Student: A lone arginine stands at the edge of this site, beside a patch of leucines and alanines. The target is the (R)-stereoselective amidase from Thermus, possibly just one domain of it: MRLALAHLGKRESLELLLKALSPLARAAREEGAGLLLLPELVLGKAPSPPLPEALSALAQETGILLVAGHLGEGSRNRLQVFPEGPVYDKVHLYLPQGEEGDRGLLPGKGPVAFPWRGRSFGLALCYDLDFPELFRAYALKGVQAFLVGAAWPGAYAGLLEILARARAAENQAYLFLASRADTGSPTLFIAPDGRVLGRREEEGLLLAEPDWGFLEAYREKYPILRHRREEAYRVR

The starting design is a 71-residue minibinder: FDLEKLFDELNRTINTPSDLKFFRQFLKLYLALLRILDNKNFSPEEKEEARKRFEKTAEKFEKEWRERKKK

Predicted structure:
């Protein structure tokens, strides 16, 4: 099983997005990837009613799944599988004092698992990485990998990497992070033990081939999810 | 013919499932063009011919789209 991560900058229009994305999707398919993960909000917060149909058409044309961040119907910050599949709406809206962030958008209701080729993927977006609770909820439901789209400020790229590695390591899951290139944050492929297996900092593709045998052996030897003691965590 | 203006118009005026079906026909042509333009194995002459064929079809689509939105 091979995936691709697009390190892709925000585009100003649907036309410009398709011109940039079409060759990336074809190249990913030619390299044997079955899925291409795109960053958070590929057109920013600009509404584009035809964008979902265009992504669906591109996915069908190239024969690859697109997992794409976009401004979704109902004012959602959305990560969606094309041409068909689950829709995840960002649970943790980014609302910093003095910045626009996700203002005007509505939060999603909870985790969305995506079964694909015998594996279970958890969908997440950007600021969700600050919340270990979401990723642990995924892991406790049997999720084996996280698909994360992001537009994380490059000034905090160090924190992004710390959090992404922690979420992978503490849940013994792969983490695939596609970052918007215009932010200065990296696109990352992270192992279940927290190792960074791949990194991209310039526009283009990062190819990722998870070793599911490693994940299974690692979880069997260190069954940390089964060693949890939920009743012990309550602070008095 | 101005492709950017056509996409901007589509972005502003698509609002029904029927609009999206009609738009999908145009998308297939545009993506086919992009496949040709992005492929090293096509000559500059082949790419130019593909672009010209696409532009003629895009002009027809633009006219049909405008007639459709008048209704």
């Amino acid at each position: 099983m091979r995936l691709a991560l697009a390190h892709l900058g925000k585009r100003e229009s649907l036309e410009l997005l398709l011109k940039a994305l079409s060759p990336l999707a074809r190249a990913a398919r030619e390299e044997g990837a079955g899925l291409l993960l795109l960053p958070e909000l590929v057109l920013g917060k600009a509404p584009s009613p035809p964008l979902p149909e265009a992504l669906s058409a591109l996915a069908q044309e190239t024969g690859i799944l697109l997992v794409a961040g976009h401004l979704g119907e109902g004012s959602r910050n959305r990560l969606q599988v094309f041409p068909e599949g689950p829709v995840y709406d960002k649970v943790h809206l980014y609302l910093p004092q003095g910045e626009e962030g996700d203002r005007g958008l509505l939060p999603g209701k909870g985790p969305v698992a995506f079964p694909w080729r015998g594996r279970s993927f958890g969908l997440a977006l950007c600021y969700d990485l600050d919340f270990p609770e979401l990723f642990r909820a995924y892991a406790l439901k049997g999720v084996q990998a996280f698909l994360v789209g992001a537009a994380w400020p490059g000034a905090y790229a160090g924190l992004l990497e710390i959090l992404a590695r922690a979420r992978a390591a503490e849940n013994q899951a792969y983490l695939f992070l596609a970052s918007r290139a215009d932010t200065g944050s990296p696109t990352l492929f992270i192992a279940p033990d927290g190792r960074v297996l791949g990194r991209r900092e310039e526009e283009g593709l990062l190819l990722a081939e998870p070793d599911w045998g490693f994940l299974e052996a690692y979880r069997e030897k260190y069954p940390i999810l089964r060693h949890r003691r939920e009743e012990a965590y309550r602070v008095r | 013919f101005d492709l950017e203006k056509l996409f901007d118009e589509l972005n502003r005026t698509i609002n029904t499932p029927s609009d999206l079906k009609f738009f999908r026909q145009f998308l297939k042509l545009y993506l086919a063009l992009l496949r040709i333009l992005d492929n090293k194995n096509f000559s500059p002459e082949e790419k130019e011919e593909a672009r010209k064929r696409f532009e003629k079809t895009a002009e027809k689509f633009e006219k049909e789209w405008r007639e459709r939105k008048k209704k």

How do they meet?

Tutor: That arginine is the target's Arg26. Two binder helices lie across two target helices and a loop, covering target Leu18, Pro50 and Ala57. All structures and binding outcomes here are computed, not measured. Each variant carries swaps in the binder and is compared with the baseline, the best design so far.

Student: Does Leu20Asn/Asp38Val undermine what the starting design does well?

Tutor: Yes, predicted binding is far worse. Leu20 rested against target Glu53 and Asp38 against target Pro23, but the variant has no reliable docked position, so neither swap can be singled out.

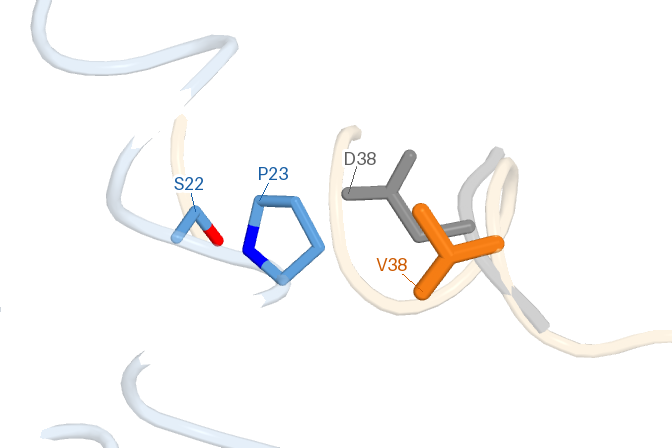
Asp38Val overlaid on the baseline's pose near Ser22 and Pro23, with the old side chain gray, the new one orange and target residues blue. Each close-up shows one of several predicted models, with close polar atoms joined by dashes; some don't hold up in repeat predictions, and the text doesn't count them.

Student: True or false: with Glu4Ser/Ala32Glu, the binder no longer binds as well.

Tutor: False; it is predicted to bind better, and becomes the baseline. Glu4 only grazed target Glu15, whereas Ser4 hydrogen-bonds to it. Position 32 has no steady contact either way. Replacing an acid near an acid with a hydroxyl plausibly helps, though the swaps come together.

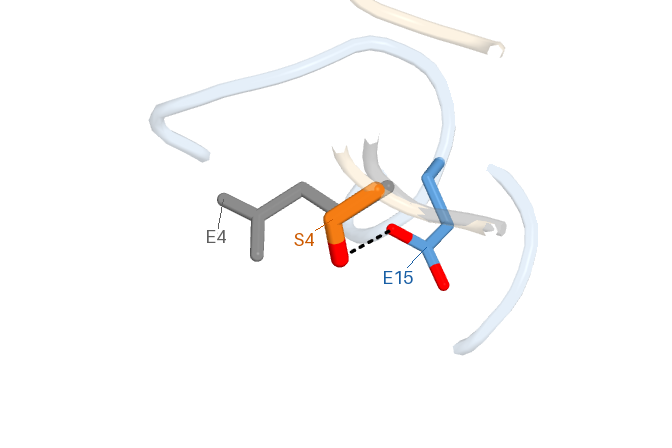
Glu4Ser beside target Glu15.

Student: How would you describe the impact of Glu32Arg?

Tutor: Negligible, by prediction. Neither side chain holds onto the target. Binder Arg35 gains a salt bridge with target Glu61, to no evident benefit, and Glu32 stays.

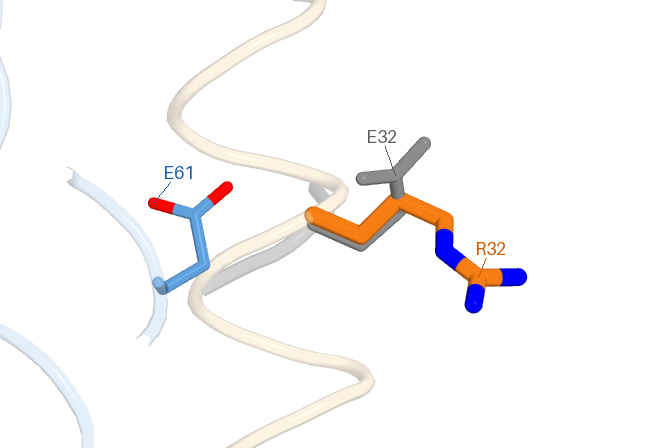
Glu32Arg near target Glu61.

Student: Does Leu27His/Leu34Met undermine the baseline?

Tutor: Yes, modelled binding falls sharply, with no trustworthy pose. Leu27 sat on target Ala54 and Ala57, and Leu34 on target Leu18, Lys19 and Ser22. A polar ring may fit poorly over those alanines, but methionine could share the blame.

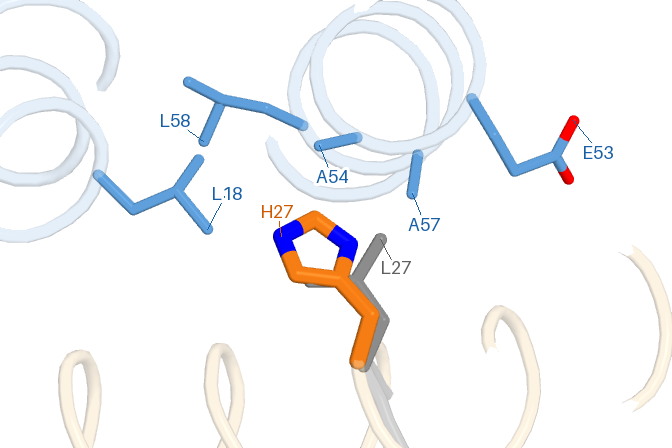
Leu27His overlaid on the baseline's pose near target Leu18, Ala54 and Ala57.

Student: True or false: Phe7Arg/Asn11Val weakens binding.

Tutor: True, and by a large predicted margin. Phe7 covered target Leu14, Glu15 and Leu18, while arginine finds no steady partner. Asn11 hydrogen-bonded to target Ser48 and the backbone of Pro47; valine's side chain cannot, and merely brushes Pro49. Either loss could matter.

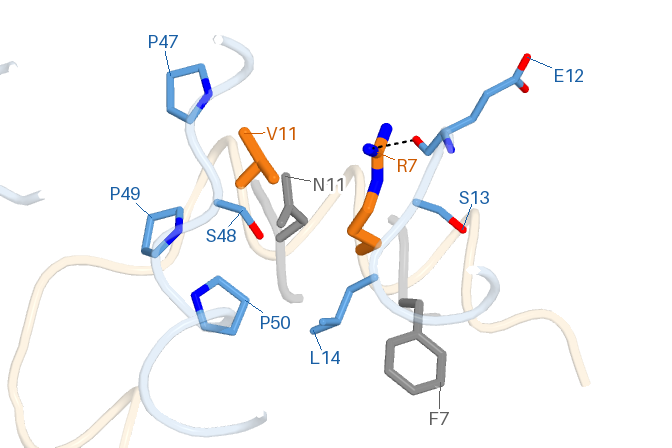
Phe7Arg/Asn11Val near target Leu14, Pro47, Ser48 and Pro49.

Student: What is the impact of Glu32Asp/Leu34Ile?

Tutor: Probably negligible in the model, so the baseline stands. Ile34 keeps leucine's contacts and adds target Pro23, suggesting that another branched hydrophobic residue fits. Asp32 comes near the like-charged target Glu61.

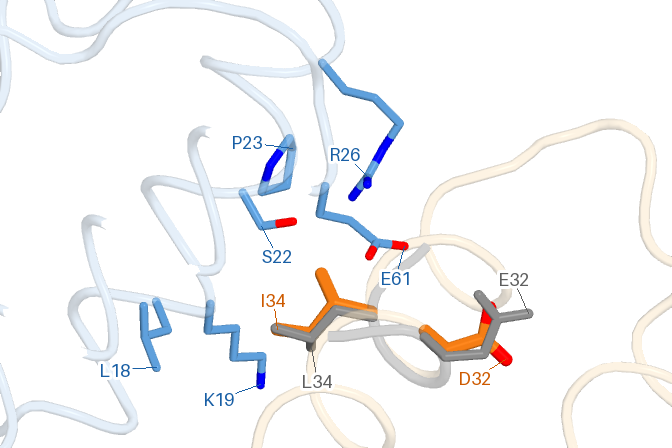
Glu32Asp/Leu34Ile with target Leu18, Lys19, Ser22, Pro23 and Glu61.

Student: Does Tyr30Phe undermine anything?

Tutor: No, it keeps pace in the predictions. The ring still lies on target Leu18 and now meets Lys19, so the hydroxyl seems dispensable. Tyr30 remains.

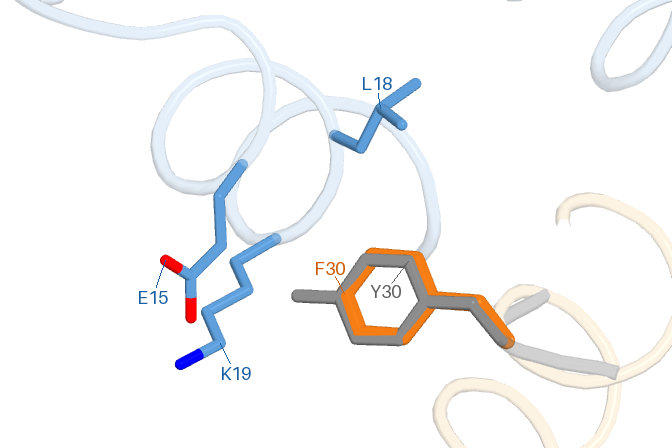
Tyr30Phe beside target Leu18 and Lys19.

Student: True or false: Leu20Met costs binding.

Tutor: False; it is expected to bind about as well, though it is not kept. Both nonpolar side chains lean on target Glu53, probably along its carbon stem.

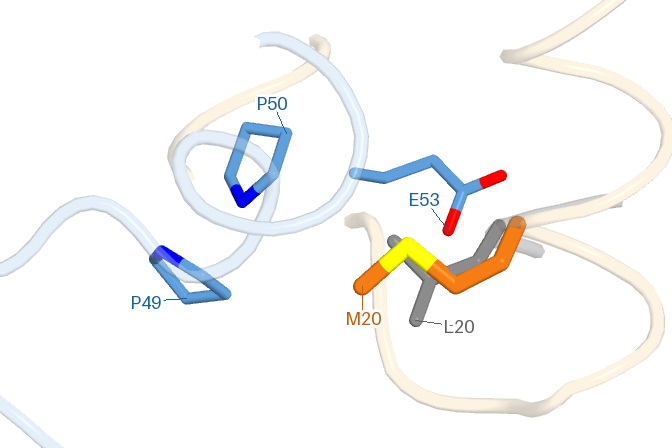
Leu20Met near target Pro49, Pro50 and Glu53.

Student: How would you describe the effect of Asp38Thr?

Tutor: Most likely negligible for predicted binding. Threonine meets target Pro23 as aspartate did, so the charge appears optional. The baseline is unchanged.

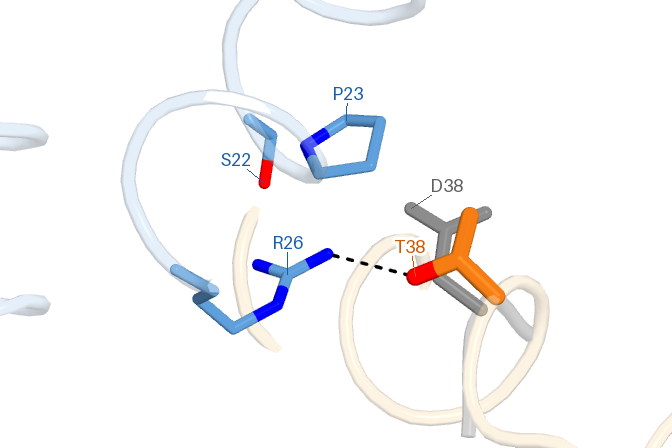
Asp38Thr near target Pro23 and Arg26.

Student: Does Tyr30Ile undermine the baseline?

Tutor: Yes, computed binding is worse. Tyrosine reached target Leu18, but isoleucine makes no lasting contact. Since phenylalanine serves, the position seems to need an aromatic ring's reach, beyond simple hydrophobicity.

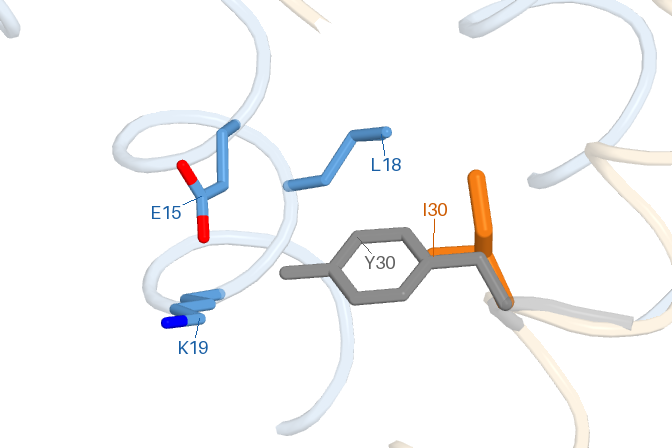
Tyr30Ile near target Glu15, Leu18 and Lys19.

Student: True or false: with Leu3Glu/Arg35Lys, the binder holds less well.

Tutor: False; predicted binding is about level, and neither swap is adopted. Glu3 still touches target Glu15 despite their like charges, perhaps because water screens them at the helix end. Lys35 takes over arginine's contact with target Arg26.

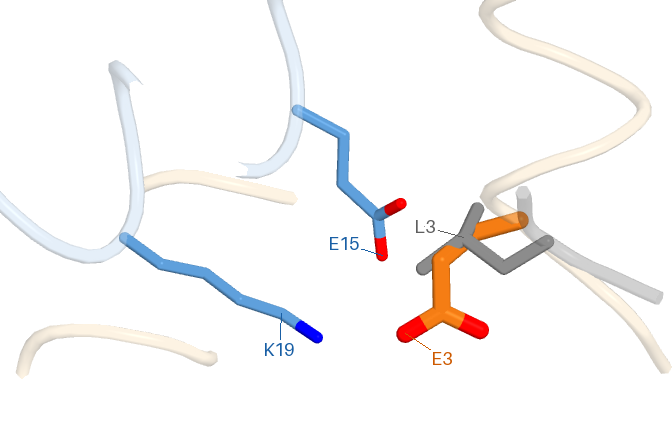
Leu3Glu near target Glu15 and Lys19.

Student: What is the impact of Ile14Tyr/Leu31Trp?

Tutor: Negative, the model suggests. Tyr14 adds target Pro49 to its Pro50 contact, and Trp31 adds target Glu61 to Ala57 and Leu58. However, binder Tyr30 and Leu34 both lose target Leu18, and binder Leu27 loses Ala57. The extra bulk may prop the helix away from the target, though which swap is responsible is unclear.

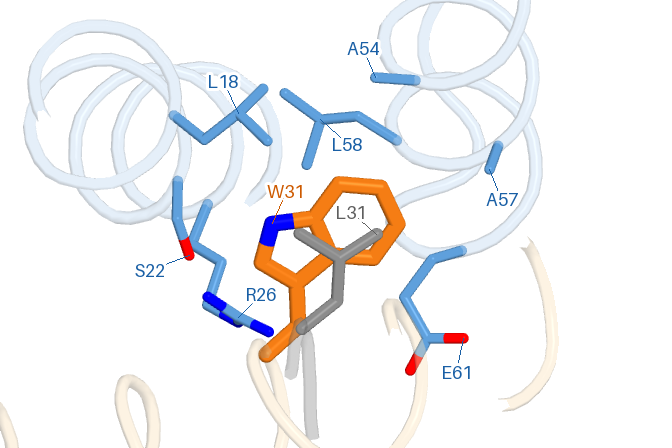
Leu31Trp among target Ala57, Leu58 and Glu61.

Student: Does Arg35Lys alone undermine binding?

Tutor: No, it is predicted to keep pace. Either long, positive side chain lies against target Arg26, and binder Asp38 now touches that arginine too. Arg35 stays.

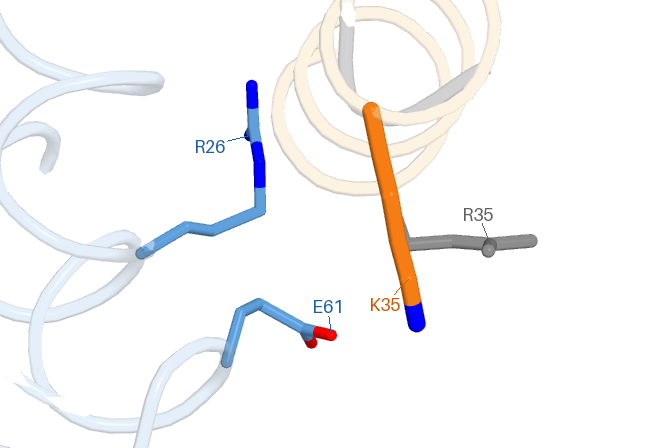
Arg35Lys near target Arg26 and Glu61.

Student: True or false: Leu3Lys/Leu34Met binds less well than the baseline.

Tutor: True, as modelled. Lys3 gains a salt bridge with target Glu15, but Met34 gives up target Leu18 and Lys19 and only skims Ser22 and Arg26. Both variants containing Met34 fare worse, which casts suspicion on it without isolating it.

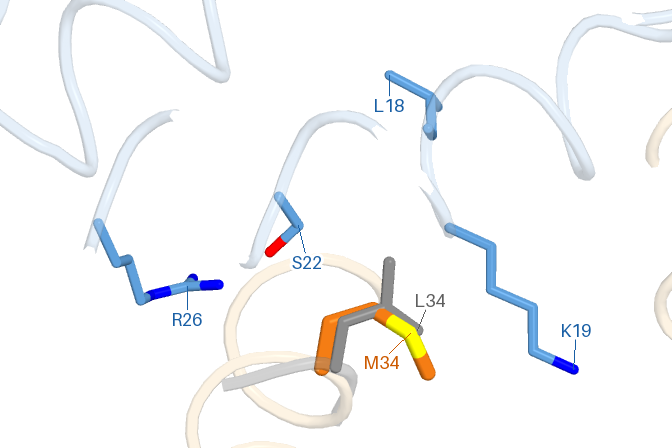
Leu34Met near target Leu18, Lys19, Ser22 and Arg26.

Student: How would you describe Glu32Lys?

Tutor: As neutral for expected binding, so Glu32 stays. Lysine just brushes target Glu61. With acids and bases performing alike, this position seems peripheral.

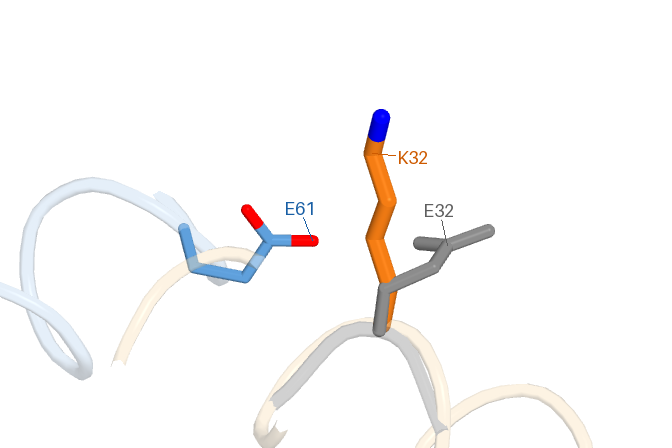
Glu32Lys near target Glu61.

Student: Does Leu20Phe/Leu27Asn undermine the baseline?

Tutor: No, it comes out about even in prediction and is not kept. Phe20 moves from target Glu53 to Pro49, and Asn27 keeps target Ala54 but loses Ala57. Binder Phe23 gains Ala54, while binder Phe7 loses Leu18, so gains and losses may cancel.

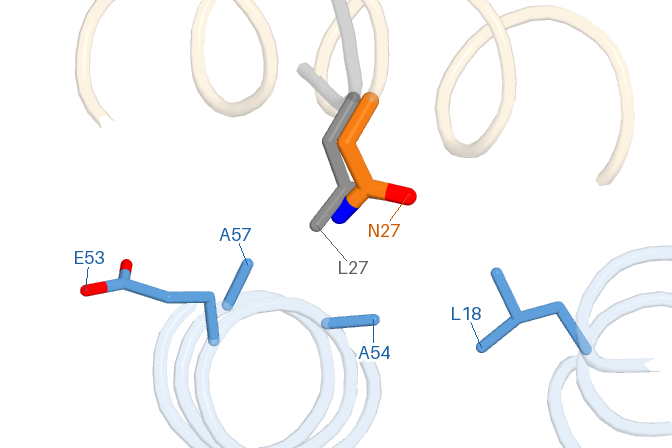
Leu27Asn near target Glu53, Ala54 and Ala57.

Student: True or false: Leu27Ala weakens binding.

Tutor: False; predicted binding improves, making this the baseline. Alanine scarcely touches target Ala57, where leucine contacted both Ala54 and Ala57. But binder Phe23 now reaches Ala54, and binder Arg24 lies against target Ser56 and hydrogen-bonds to it. A smaller side chain may let its neighbors settle closer, which would also fit the histidine variant faring badly and the asparagine variant holding level.

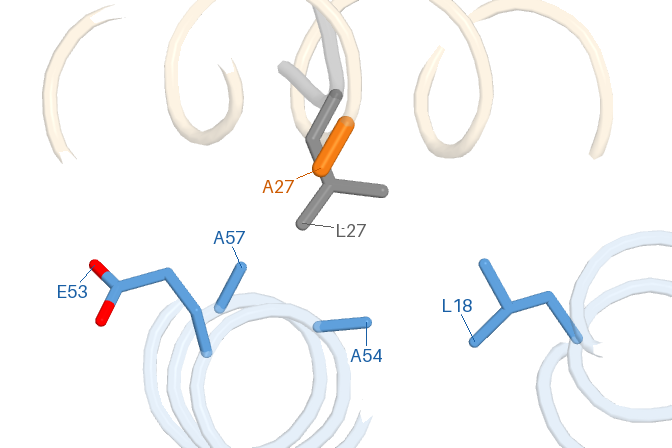
Leu27Ala facing target Ala54 and Ala57.

Student: What is the impact of Asp38Asn/Glu46Gln?

Tutor: Negligible, according to the model, so neither is kept. Asn38 still meets target Pro23 but lacks the salt bridge Asp38 makes with target Arg26 in this baseline, suggesting that the bridge adds little. Position 46, on the binder's third helix, has no steady target contact.

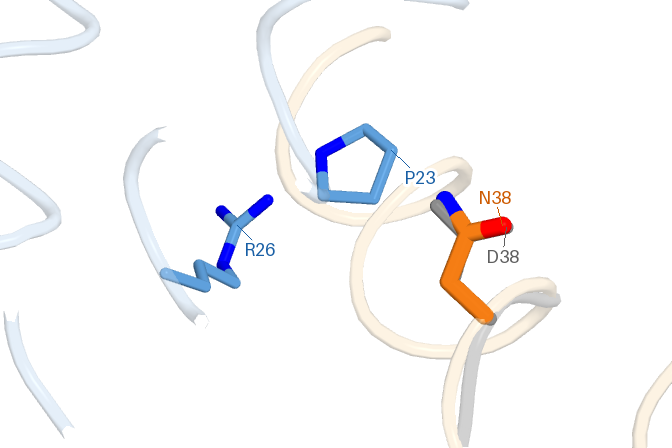
Asp38Asn near target Pro23 and Arg26.

Student: Which design is best overall?

Tutor: The one carrying Glu4Ser/Leu27Ala/Ala32Glu, which has a confidently modelled interface and is predicted to bind better than the start: FDLSKLFDELNRTINTPSDLKFFRQFAKLYLELLRILDNKNFSPEEKEEARKRFEKTAEKFEKEWRERKKK

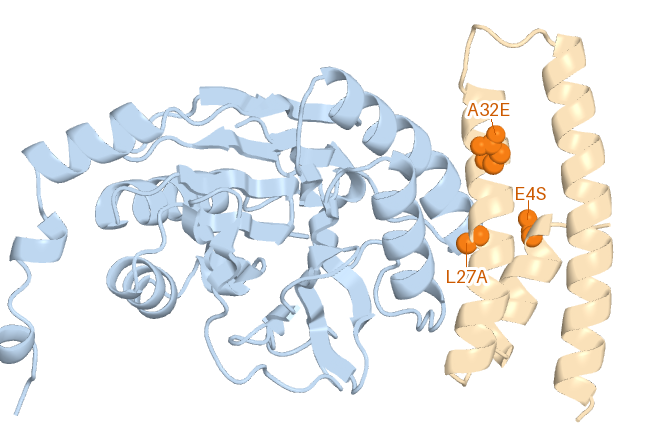
The final complex, with the target pale blue, the binder pale orange and side chains that differ from the start as orange spheres.

Student: So what does this target want from a binder?

Tutor: The predictions favor covering target Leu18 with Phe7, an aromatic ring at binder position 30, and leucine or isoleucine at 34. Along the other target helix, they favor a small residue at binder position 27, with Phe23 on target Pro50 and Ala54, and Leu31 on target Ala57 and Leu58. Polar links come from binder Ser4 to target Glu15, Asn11 to the loop at Pro47 and Ser48, and Arg24 to Glu53, Ser56 and Gln60. Phe23 and Arg24 are never swapped, so their roles rest on contacts alone.

Binder positions 3, 20, 32, 35 and 38 accept several side chains, and extra salt bridges at the rim bring no clear predicted gain. Avoid isoleucine at 30. On the weaker evidence of paired swaps, also avoid methionine at 34, histidine at 27, added bulk at 14 and 31, Asn20 with Val38, and giving up Phe7 and Asn11.